The target was an HTH merR-type domain-containing protein from an unclassified Caulobacter.

Target sequence: MIPSIAPSRPIRLRSSVLVPINVLAARLGLSHRALRHYEALGLVHSERDFGNTRHYDSQAVATLEVIAFLRRADIAIPVIRSIIALRHDRPRYLQAIREALIDAAEHKERDLAALREALVDLESASAAFQPQEEAGNDPSQRLCGTDDQVGPSDVRPS

Starting minibinder: HSKFSYEYSFENEEEMKAGYDLFEKELSRMLDSDEADDPEADERIYEMAKGMLEGLLEFGAPEEYREEVELHYEITKKLYEEELAKAAQ

A model of the two together, with the target as the first chain:
């Protein structure tokens, strides 16, 4: 479900409700780190209270809802920035979202195909173990597979 | 002192674009992490952006790639420095 792209009623019934960063992060499934980064990119603006805590108005929340949705679809930040830049031109905005979702779906199809091929290759090797073979200085397979377990210190520099 | 080190090198434009795409996906994933705010996590993100910027500069990448990564480098550096300052309080 695409949140906030076509709200059923005006977002700005009242303009003064502010949402603190910790509430918004929990509500949207975004980290505090991501929220600060999006603000630094100029995608949203926050206000500070007496305790220097970030708060967001209804317009910022609506923008962040779209950003969170696009991130759940694995759409990269530069594409999100180009989409948000179009938010005041609704036809182009919706078209940019559509194109990004199509592209994201194509990427996922390619990733699935690559995974299935790797499983076939593993069965062809017929062994419980198979030494890894490296082709020169391109560790792209390992970079593609990195996650929390393969942190920055585990990257093989070359 | 303790450093995360990222090095990127590219033989051609196709390889550079693929590396850039992987960088953007990894940056987004690390930013989405809900692990406790930790200067070490911010340092890893900053060092990754720095390494990619250096690799793009060495390759002579088109301006749009360099400018995008430079923006992330500056932001992640600033946010990492803010976390260090908070930890020192």
């Amino acid at each position: 479900m695409i949140p906030s792209i076509a709200p059923s009623r005006p977002i700005r019934l009242r303009s003064s409700v502010l949402v603190p960063i910790n509430v918004l992060a929990a509500r949207l499934g975004l980290s505090h780190r991501a929220l600060r980064h999006y603000e630094a990119l100029g995608l949203v603006h926050s206000e500070r209270d007496f305790g220097n805590t970030r708060h967001y108005d209804s317009q910022a929340v609506a923008t962040l809802e779209v950003i969170a949705f696009l991130r759940r679809a694995d759409i990269a930040i530069p594409v999100i920035r180009s989409i948000i830049a179009l938010r005041h031109d609704r036809p182009r905005y919706l078209q940019a979202i559509r194109e990004a979702l199509i592209d994201a779906a194509e990427h996922k199809e390619r990733d699935l195909a690559a995974l299935r091929e790797a499983l076939v290759d593993l069965e062809s090797a017929s062994a419980a173990f198979q030494p890894q073979e490296e082709a020169g200085n391109d560790p792209s397979q390992r970079l593609c597979g990195t996650d929390d377990q393969v942190g920055p210190s585990d990257v093989r520099p070359s | 002192h303790s450093k995360f080190s990222y090095e990127y090198s590219f033989e051609n434009e196709e390889e550079m674009k693929a590396g850039y795409d992987l960088f953007e996906k990894e940056l987004s994933r690390m930013l989405d992490s809900d692990e406790a705010d930790d200067p070490e996590a911010d340092e890893r993100i900053y060092e990754m952006a720095k390494g990619m910027l250096e690799g793009l500069l060495e390759f002579g990448a088109p301006e749009e790639y360099r400018e995008e990564v430079e923006l992330h480098y500056e932001i992640t550096k600033k946010l990492y420095e803010e976390e260090l300052a908070k930890a020192a309080q």

All structures and changes in binding described here were computed, not measured.

The first trial was Leu31Tyr/Glu68Lys/Leu79Phe. In the binder's first helix, Leu31 lay against target Arg33, Ala34 and His37. In its third, Glu68 formed a salt bridge with target Arg81, and Leu79 touched target Arg36. Predicted affinity was flagged as sharply down, so the starting design remained the baseline. The binder shifted, with Tyr31 hydrogen-bonding to target His37 and Phe79 reaching target His37 and Ala40. Lys68 lost the salt bridge, and that charge reversal may have outweighed the new contacts.

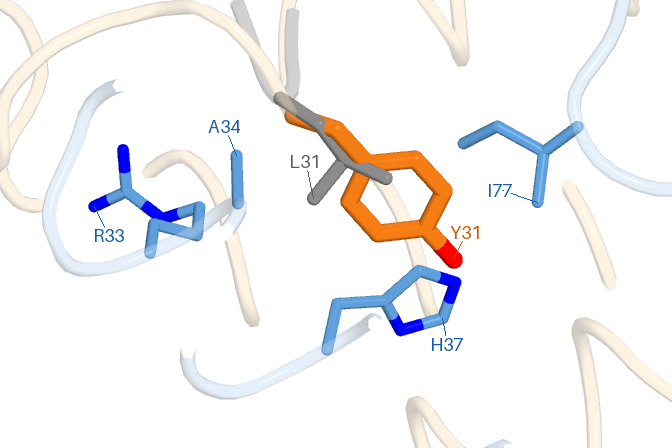
Leu31Tyr, with the old side chain in gray, the new one in orange, and target Arg33, Ala34, His37 and Ile77 in blue. Dashes in these pictures mark polar contacts in a single prediction; some don't hold up in repeat predictions, and the text doesn't count them.

Glu7Thr/Leu31Phe changed the same leucine, along with a loop residue that had no lasting target contact. Should these substitutions be made, the prediction ran, recognition would deteriorate greatly. In a shifted pose, Phe31 kept target His37 but lost Arg33 and Ala34, suggesting that a flat ring fitted less well than branched leucine.

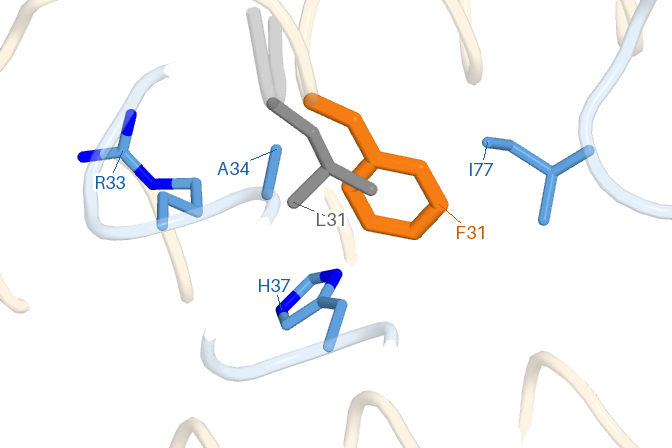
Leu31Phe beside target Arg33, Ala34, His37 and Ile77.

In Ser33Gln/Ile75Trp, the loop serine had only grazed target Ser31 and Arg33, while the third-helix isoleucine had nestled against target His37, Ala40 and Leu41. In summary, the prediction was a large setback. Gln33 stayed peripheral, Trp75 lost target Ala40, and binder His72 lost its hydrogen bond to target His37 as the pose moved. Tryptophan was probably too bulky here.

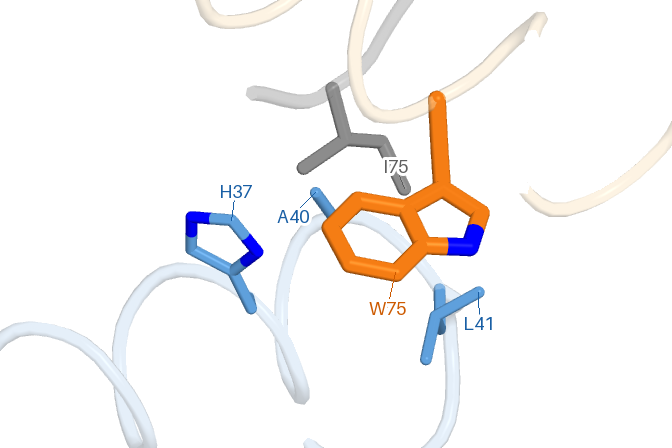
Ile75Trp beside target His37, Ala40 and Leu41.

Glu24Ile/Glu68Arg/Ile75Arg replaced that isoleucine and both binder glutamates that rested on target Pro78. Against the baseline, this was predicted to leave a far poorer binder. No reliable pose emerged, so the new contacts were unknown. Plausibly, Arg68 repelled target Arg81 and Arg75 brought charge into a largely nonpolar patch.

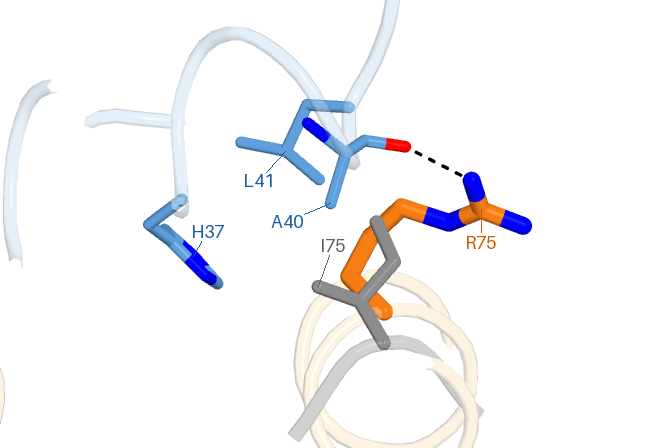
Ile75Arg with target His37, Ala40 and Leu41.

Next came Asp42Leu/Thr76Val. Asp42, in the binder's second helix, had formed a salt bridge with target Arg33, and Thr76 had brushed target His37. The resulting binder was a much weaker predicted hit than the baseline. Leu42 still touched the arginine but could not pair with its charge, and Val76 made no stable contact. The lost salt bridge was the likelier cause.

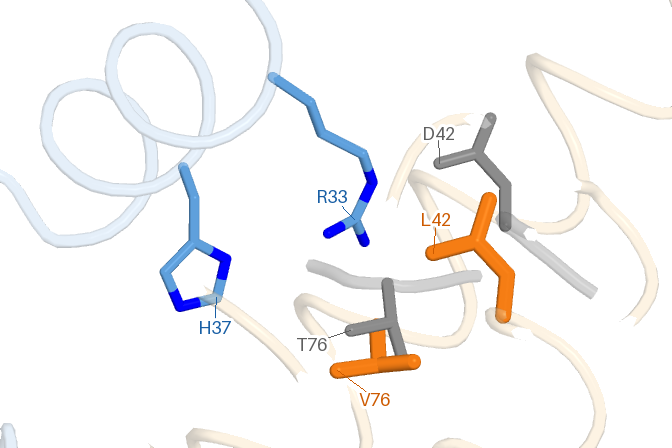
Asp42Leu/Thr76Val beside target Arg33 and His37.

Glu7Asp/Glu24Asp shortened two acidic side chains, of which only Glu24, in the first helix, had touched the target, at Pro78. Relative to the baseline, the pair made a poorer binder in the model. Asp24 met target Ala76 instead. With charge unchanged, the loss suggested that position 24 needed enough length to reach the proline.

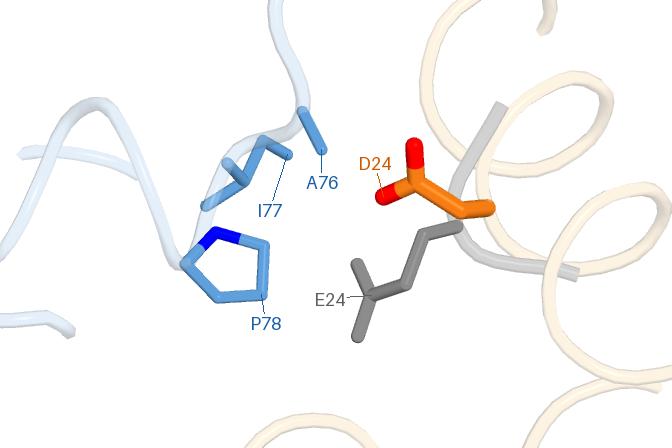
Glu24Asp beside target Ala76, Ile77 and Pro78.

Ala41Trp/Glu68Trp replaced a second-helix alanine that skimmed target Arg33 and the glutamate paired with target Arg81. Computed affinity was flagged as down. The binder moved, laying Trp41 against target Arg33 and Trp68 against target Pro78 and Arg81. Aromatic rings can stack on arginine, but here they apparently did not repay the missing salt bridge.

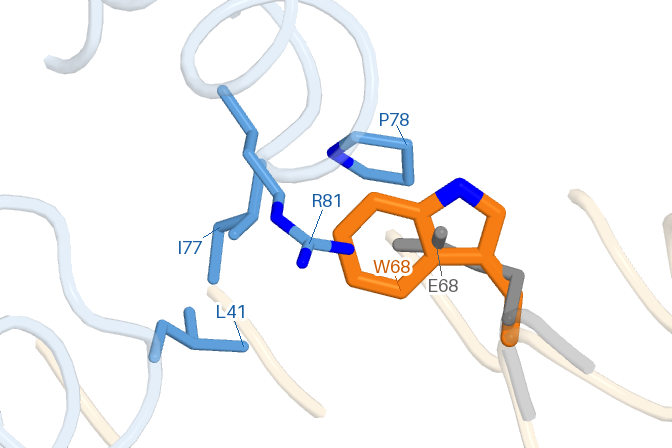
Glu68Trp beside target Leu41, Ile77, Pro78 and Arg81.

Glu35Asp/Ala36Val altered the loop after the binder's first helix, where Glu35 had no regular partner and Ala36 just reached target Arg33. Should the pair be introduced, recognition was expected to continue essentially unaltered. Neither new residue held a contact, which probably explained the indifference, and neither was kept.

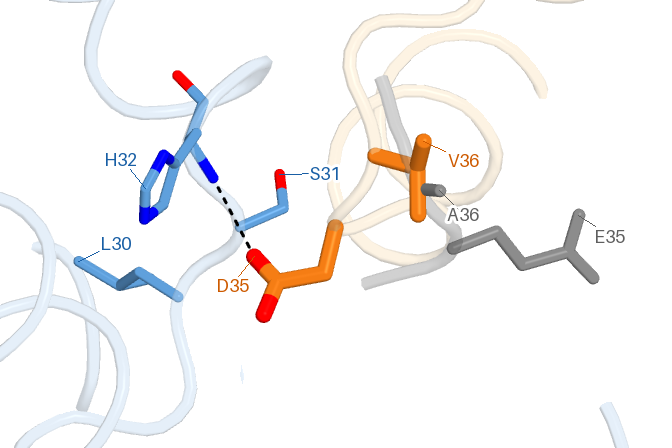
Glu35Asp/Ala36Val near target Leu30, Ser31 and His32, with the old binder laid onto the new pose.

Glu24Ile/Lys25Arg changed neighbors in the first helix, the glutamate lying on target Pro78 and the lysine only grazing target Asp74. The predicted verdict was an improvement, and both substitutions entered the baseline. Ile24 stayed on the proline, while Arg25 formed a salt bridge with target Asp74 and leaned on target His107. Binder Leu31 and Ser33 also gained backbone hydrogen bonds. A nonpolar partner for proline and arginine's longer reach could each have helped.

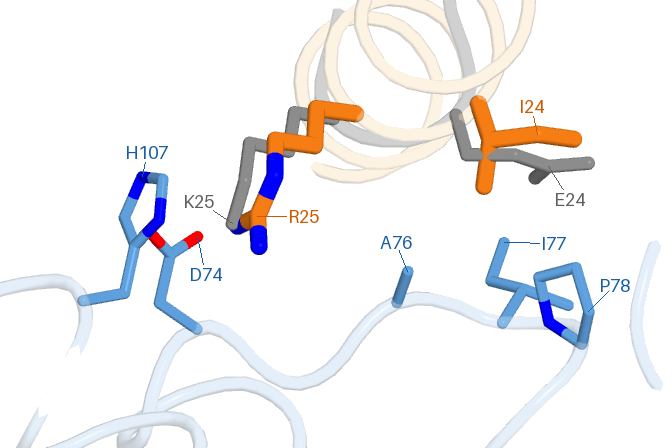
Glu24Ile/Lys25Arg beside target Asp74, Pro78 and His107.

Arg25Glu/Leu31Phe reversed the charge facing target Asp74 and again replaced the leucine beside target Ala34 and His37. Against the new baseline, it was predicted to leave a poorer binder. Glu25 lost both its partners, perhaps repelled by the aspartate. Phe31 preserved its backbone hydrogen bonds, but binder His72 and Ile75 lost contacts with target His37, hinting that the ring disturbed their fit.

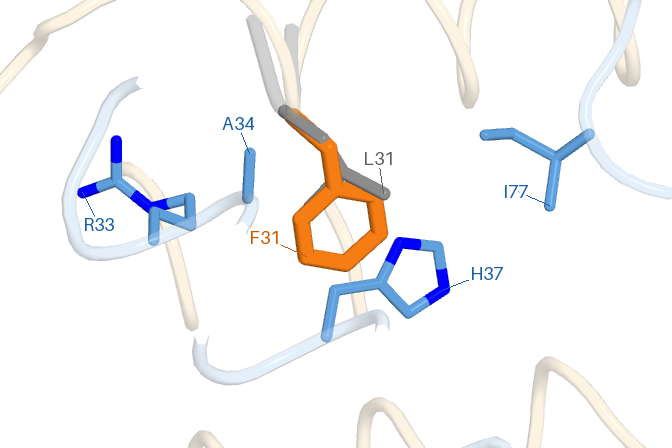
Leu31Phe with target Arg33, Ala34, His37 and Ile77.

Asp37Glu/Ile45Leu/His72Gln involved an unengaged loop aspartate, a second-helix isoleucine at the edge of target Arg33, and the histidine contacting target His37 and Leu41. This binder was a predicted hit comparable to the baseline and was set aside. Glu37 was peripheral, and Leu45 settled against target Arg33. Gln72 lost target Leu41 but kept the hydrogen bond to target His37, so an amide seemed able to fill histidine's polar role.

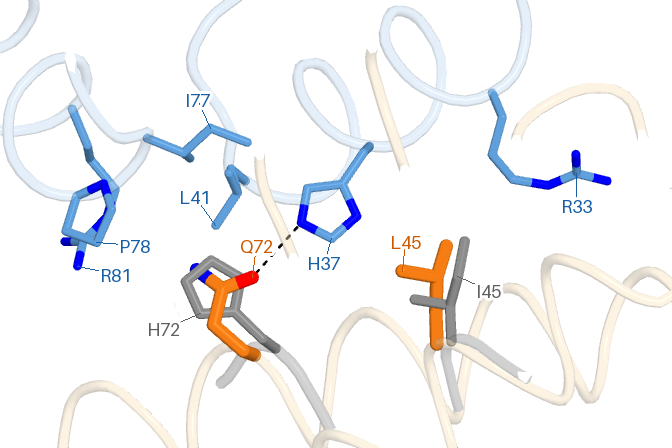
Ile45Leu/His72Gln beside target Arg33, His37 and Leu41.

Tyr8Phe/Leu22Glu/Glu35Gln changed two loop residues and a first-helix leucine, of which only Glu35 even brushed the target, at Arg33. Predicted affinity was flagged as flat, and the baseline stood. The new side chains added no contacts. Binder Arg25 lost its hold on target Asp74 and His107 without evident cost, a caution against crediting the earlier gain to that salt bridge alone.

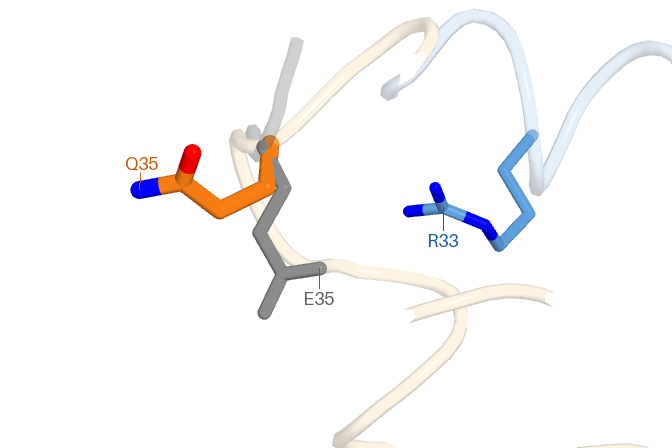
Glu35Gln near target Arg33.

In Leu22Glu/Ile24Met/Leu79His, Leu22 had been free of the target, Ile24 had covered target Pro78, and Leu79 had touched target Arg36 and His37. Should all three be made, the model indicated, recognition would improve, and they were carried forward. Met24 remained on the proline, Glu22 grazed target His107, and His79 both lay against target Arg36 and hydrogen-bonded to it. Binder Arg29 gained a salt bridge with target Asp74. Histidine's dual contact was a plausible contributor, though its effect was not isolated.

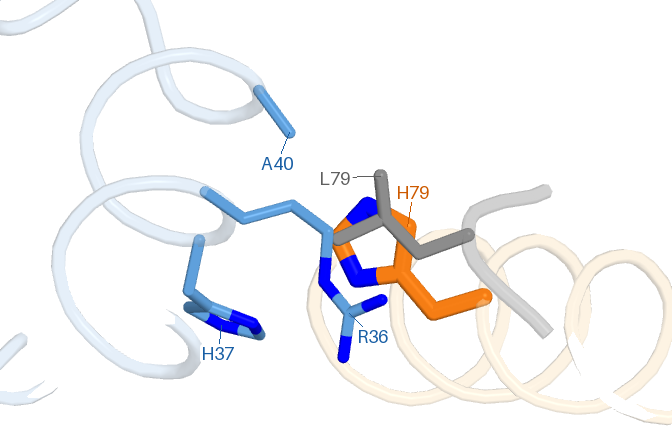
Leu79His beside target Arg36, His37 and Ala40.

Glu22His/Asp32Tyr removed two first-helix acids, one on the fringe of target His107 and the other salt-bridged to target Arg71. The computed result, in sum, was a major setback. The pose changed, His22 met target Val155, and Tyr32 spread across target Leu30, Ala34, Tyr38 and Arg71, hydrogen-bonding to Tyr38. The broader contact apparently could not replace the charge pair.

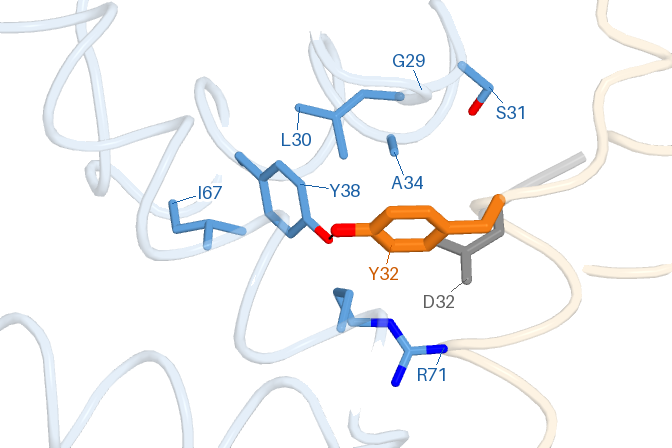
Asp32Tyr beside target Leu30, Ala34, Tyr38 and Arg71.

Met24Leu/His79Gln revisited the residues on target Pro78 and Arg36. Against the baseline, it was predicted to leave a weaker binder. Leu24 still touched the proline, and Gln79 kept the hydrogen bond but no longer rested on the arginine. The pose shifted, and binder Asp42 lost a salt bridge it had acquired with target Arg36. Histidine's ring, methionine's flexibility or both may have mattered.

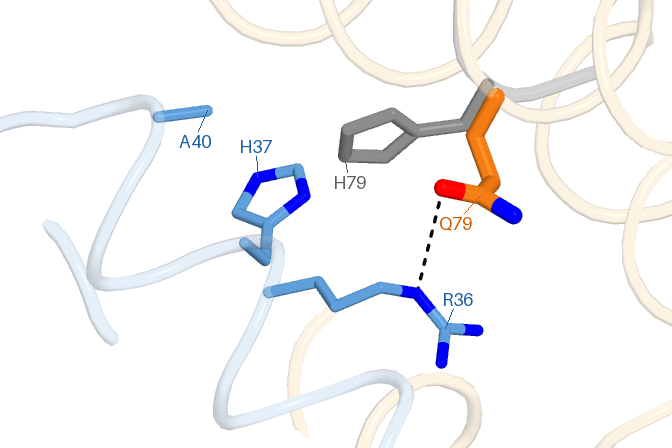
His79Gln beside target Arg36, His37 and Ala40.

Ser28Trp/His79Glu changed the same histidine and a first-helix serine that sat against target Arg71 and Ile77, hydrogen-bonding to the latter's backbone. This binder was a far weaker predicted hit than the baseline. Glu79 formed a salt bridge with target Arg36, and Trp28 reached target His37, Tyr38 and Leu41 but lacked serine's hydrogen bond. Binder Met24, Arg25 and Arg29 all lost contacts, suggesting that tryptophan levered the first helix out of place.

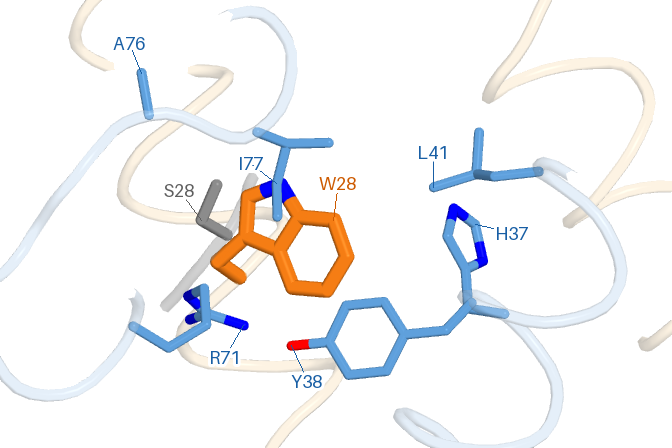
Ser28Trp beside target His37, Tyr38, Leu41, Arg71 and Ile77.

Tyr6Lys/Glu26Arg changed a loop residue and a first-helix residue, neither in sustained contact with the target. Relative to the baseline, it made a roughly equivalent binder in the prediction and was not adopted. Both new side chains also stayed unengaged, which probably made their charge unimportant.

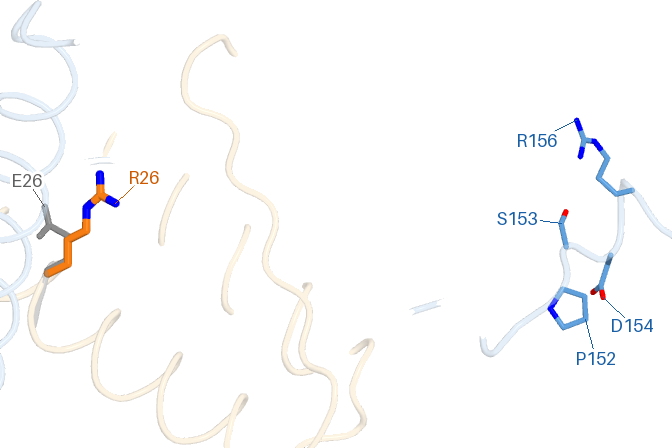
Glu26Arg with target Pro152, Ser153, Asp154 and Arg156.

The best design carried Leu22Glu/Glu24Met/Lys25Arg/Leu79His and was predicted to bind far better than the starting design, with a confidently modelled interface.

Final sequence: HSKFSYEYSFENEEEMKAGYDEFMRELSRMLDSDEADDPEADERIYEMAKGMLEGLLEFGAPEEYREEVELHYEITKKHYEEELAKAAQ

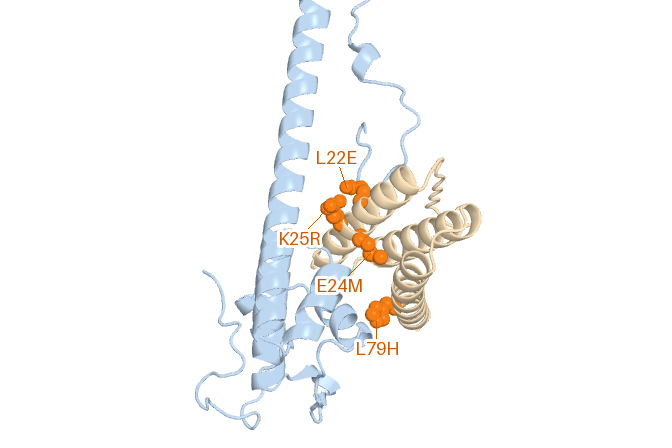
The final complex, with the target in pale blue, the binder in pale orange, and side chains that differ from the start as orange spheres.

The predictions favored a binder that met the target's arginines with acids: Asp32 for target Arg71, Asp42 for target Arg33 and Arg36, Glu68 for target Arg81, and the unvaried Glu83 for target Arg36. Around target His37, they favored aliphatic Leu31 and Ile75 and a hydrogen-bonding residue at binder position 72. The preferred first helix offered methionine at 24 to target Pro78, a small serine at 28 to target Ile77, and arginines at 25 and 29 to target His107 and Asp74. At binder position 79, histidine supplied both packing and a hydrogen bond to target Arg36.

Because substitutions always came in groups, these preferences remained inferences. The changes to avoid, on the computed evidence, were removing the acids at binder positions 32, 42 and 68, shortening 24 to aspartate, and placing aromatic bulk at 28, 31 or 75, even where a larger side chain touched more of the target.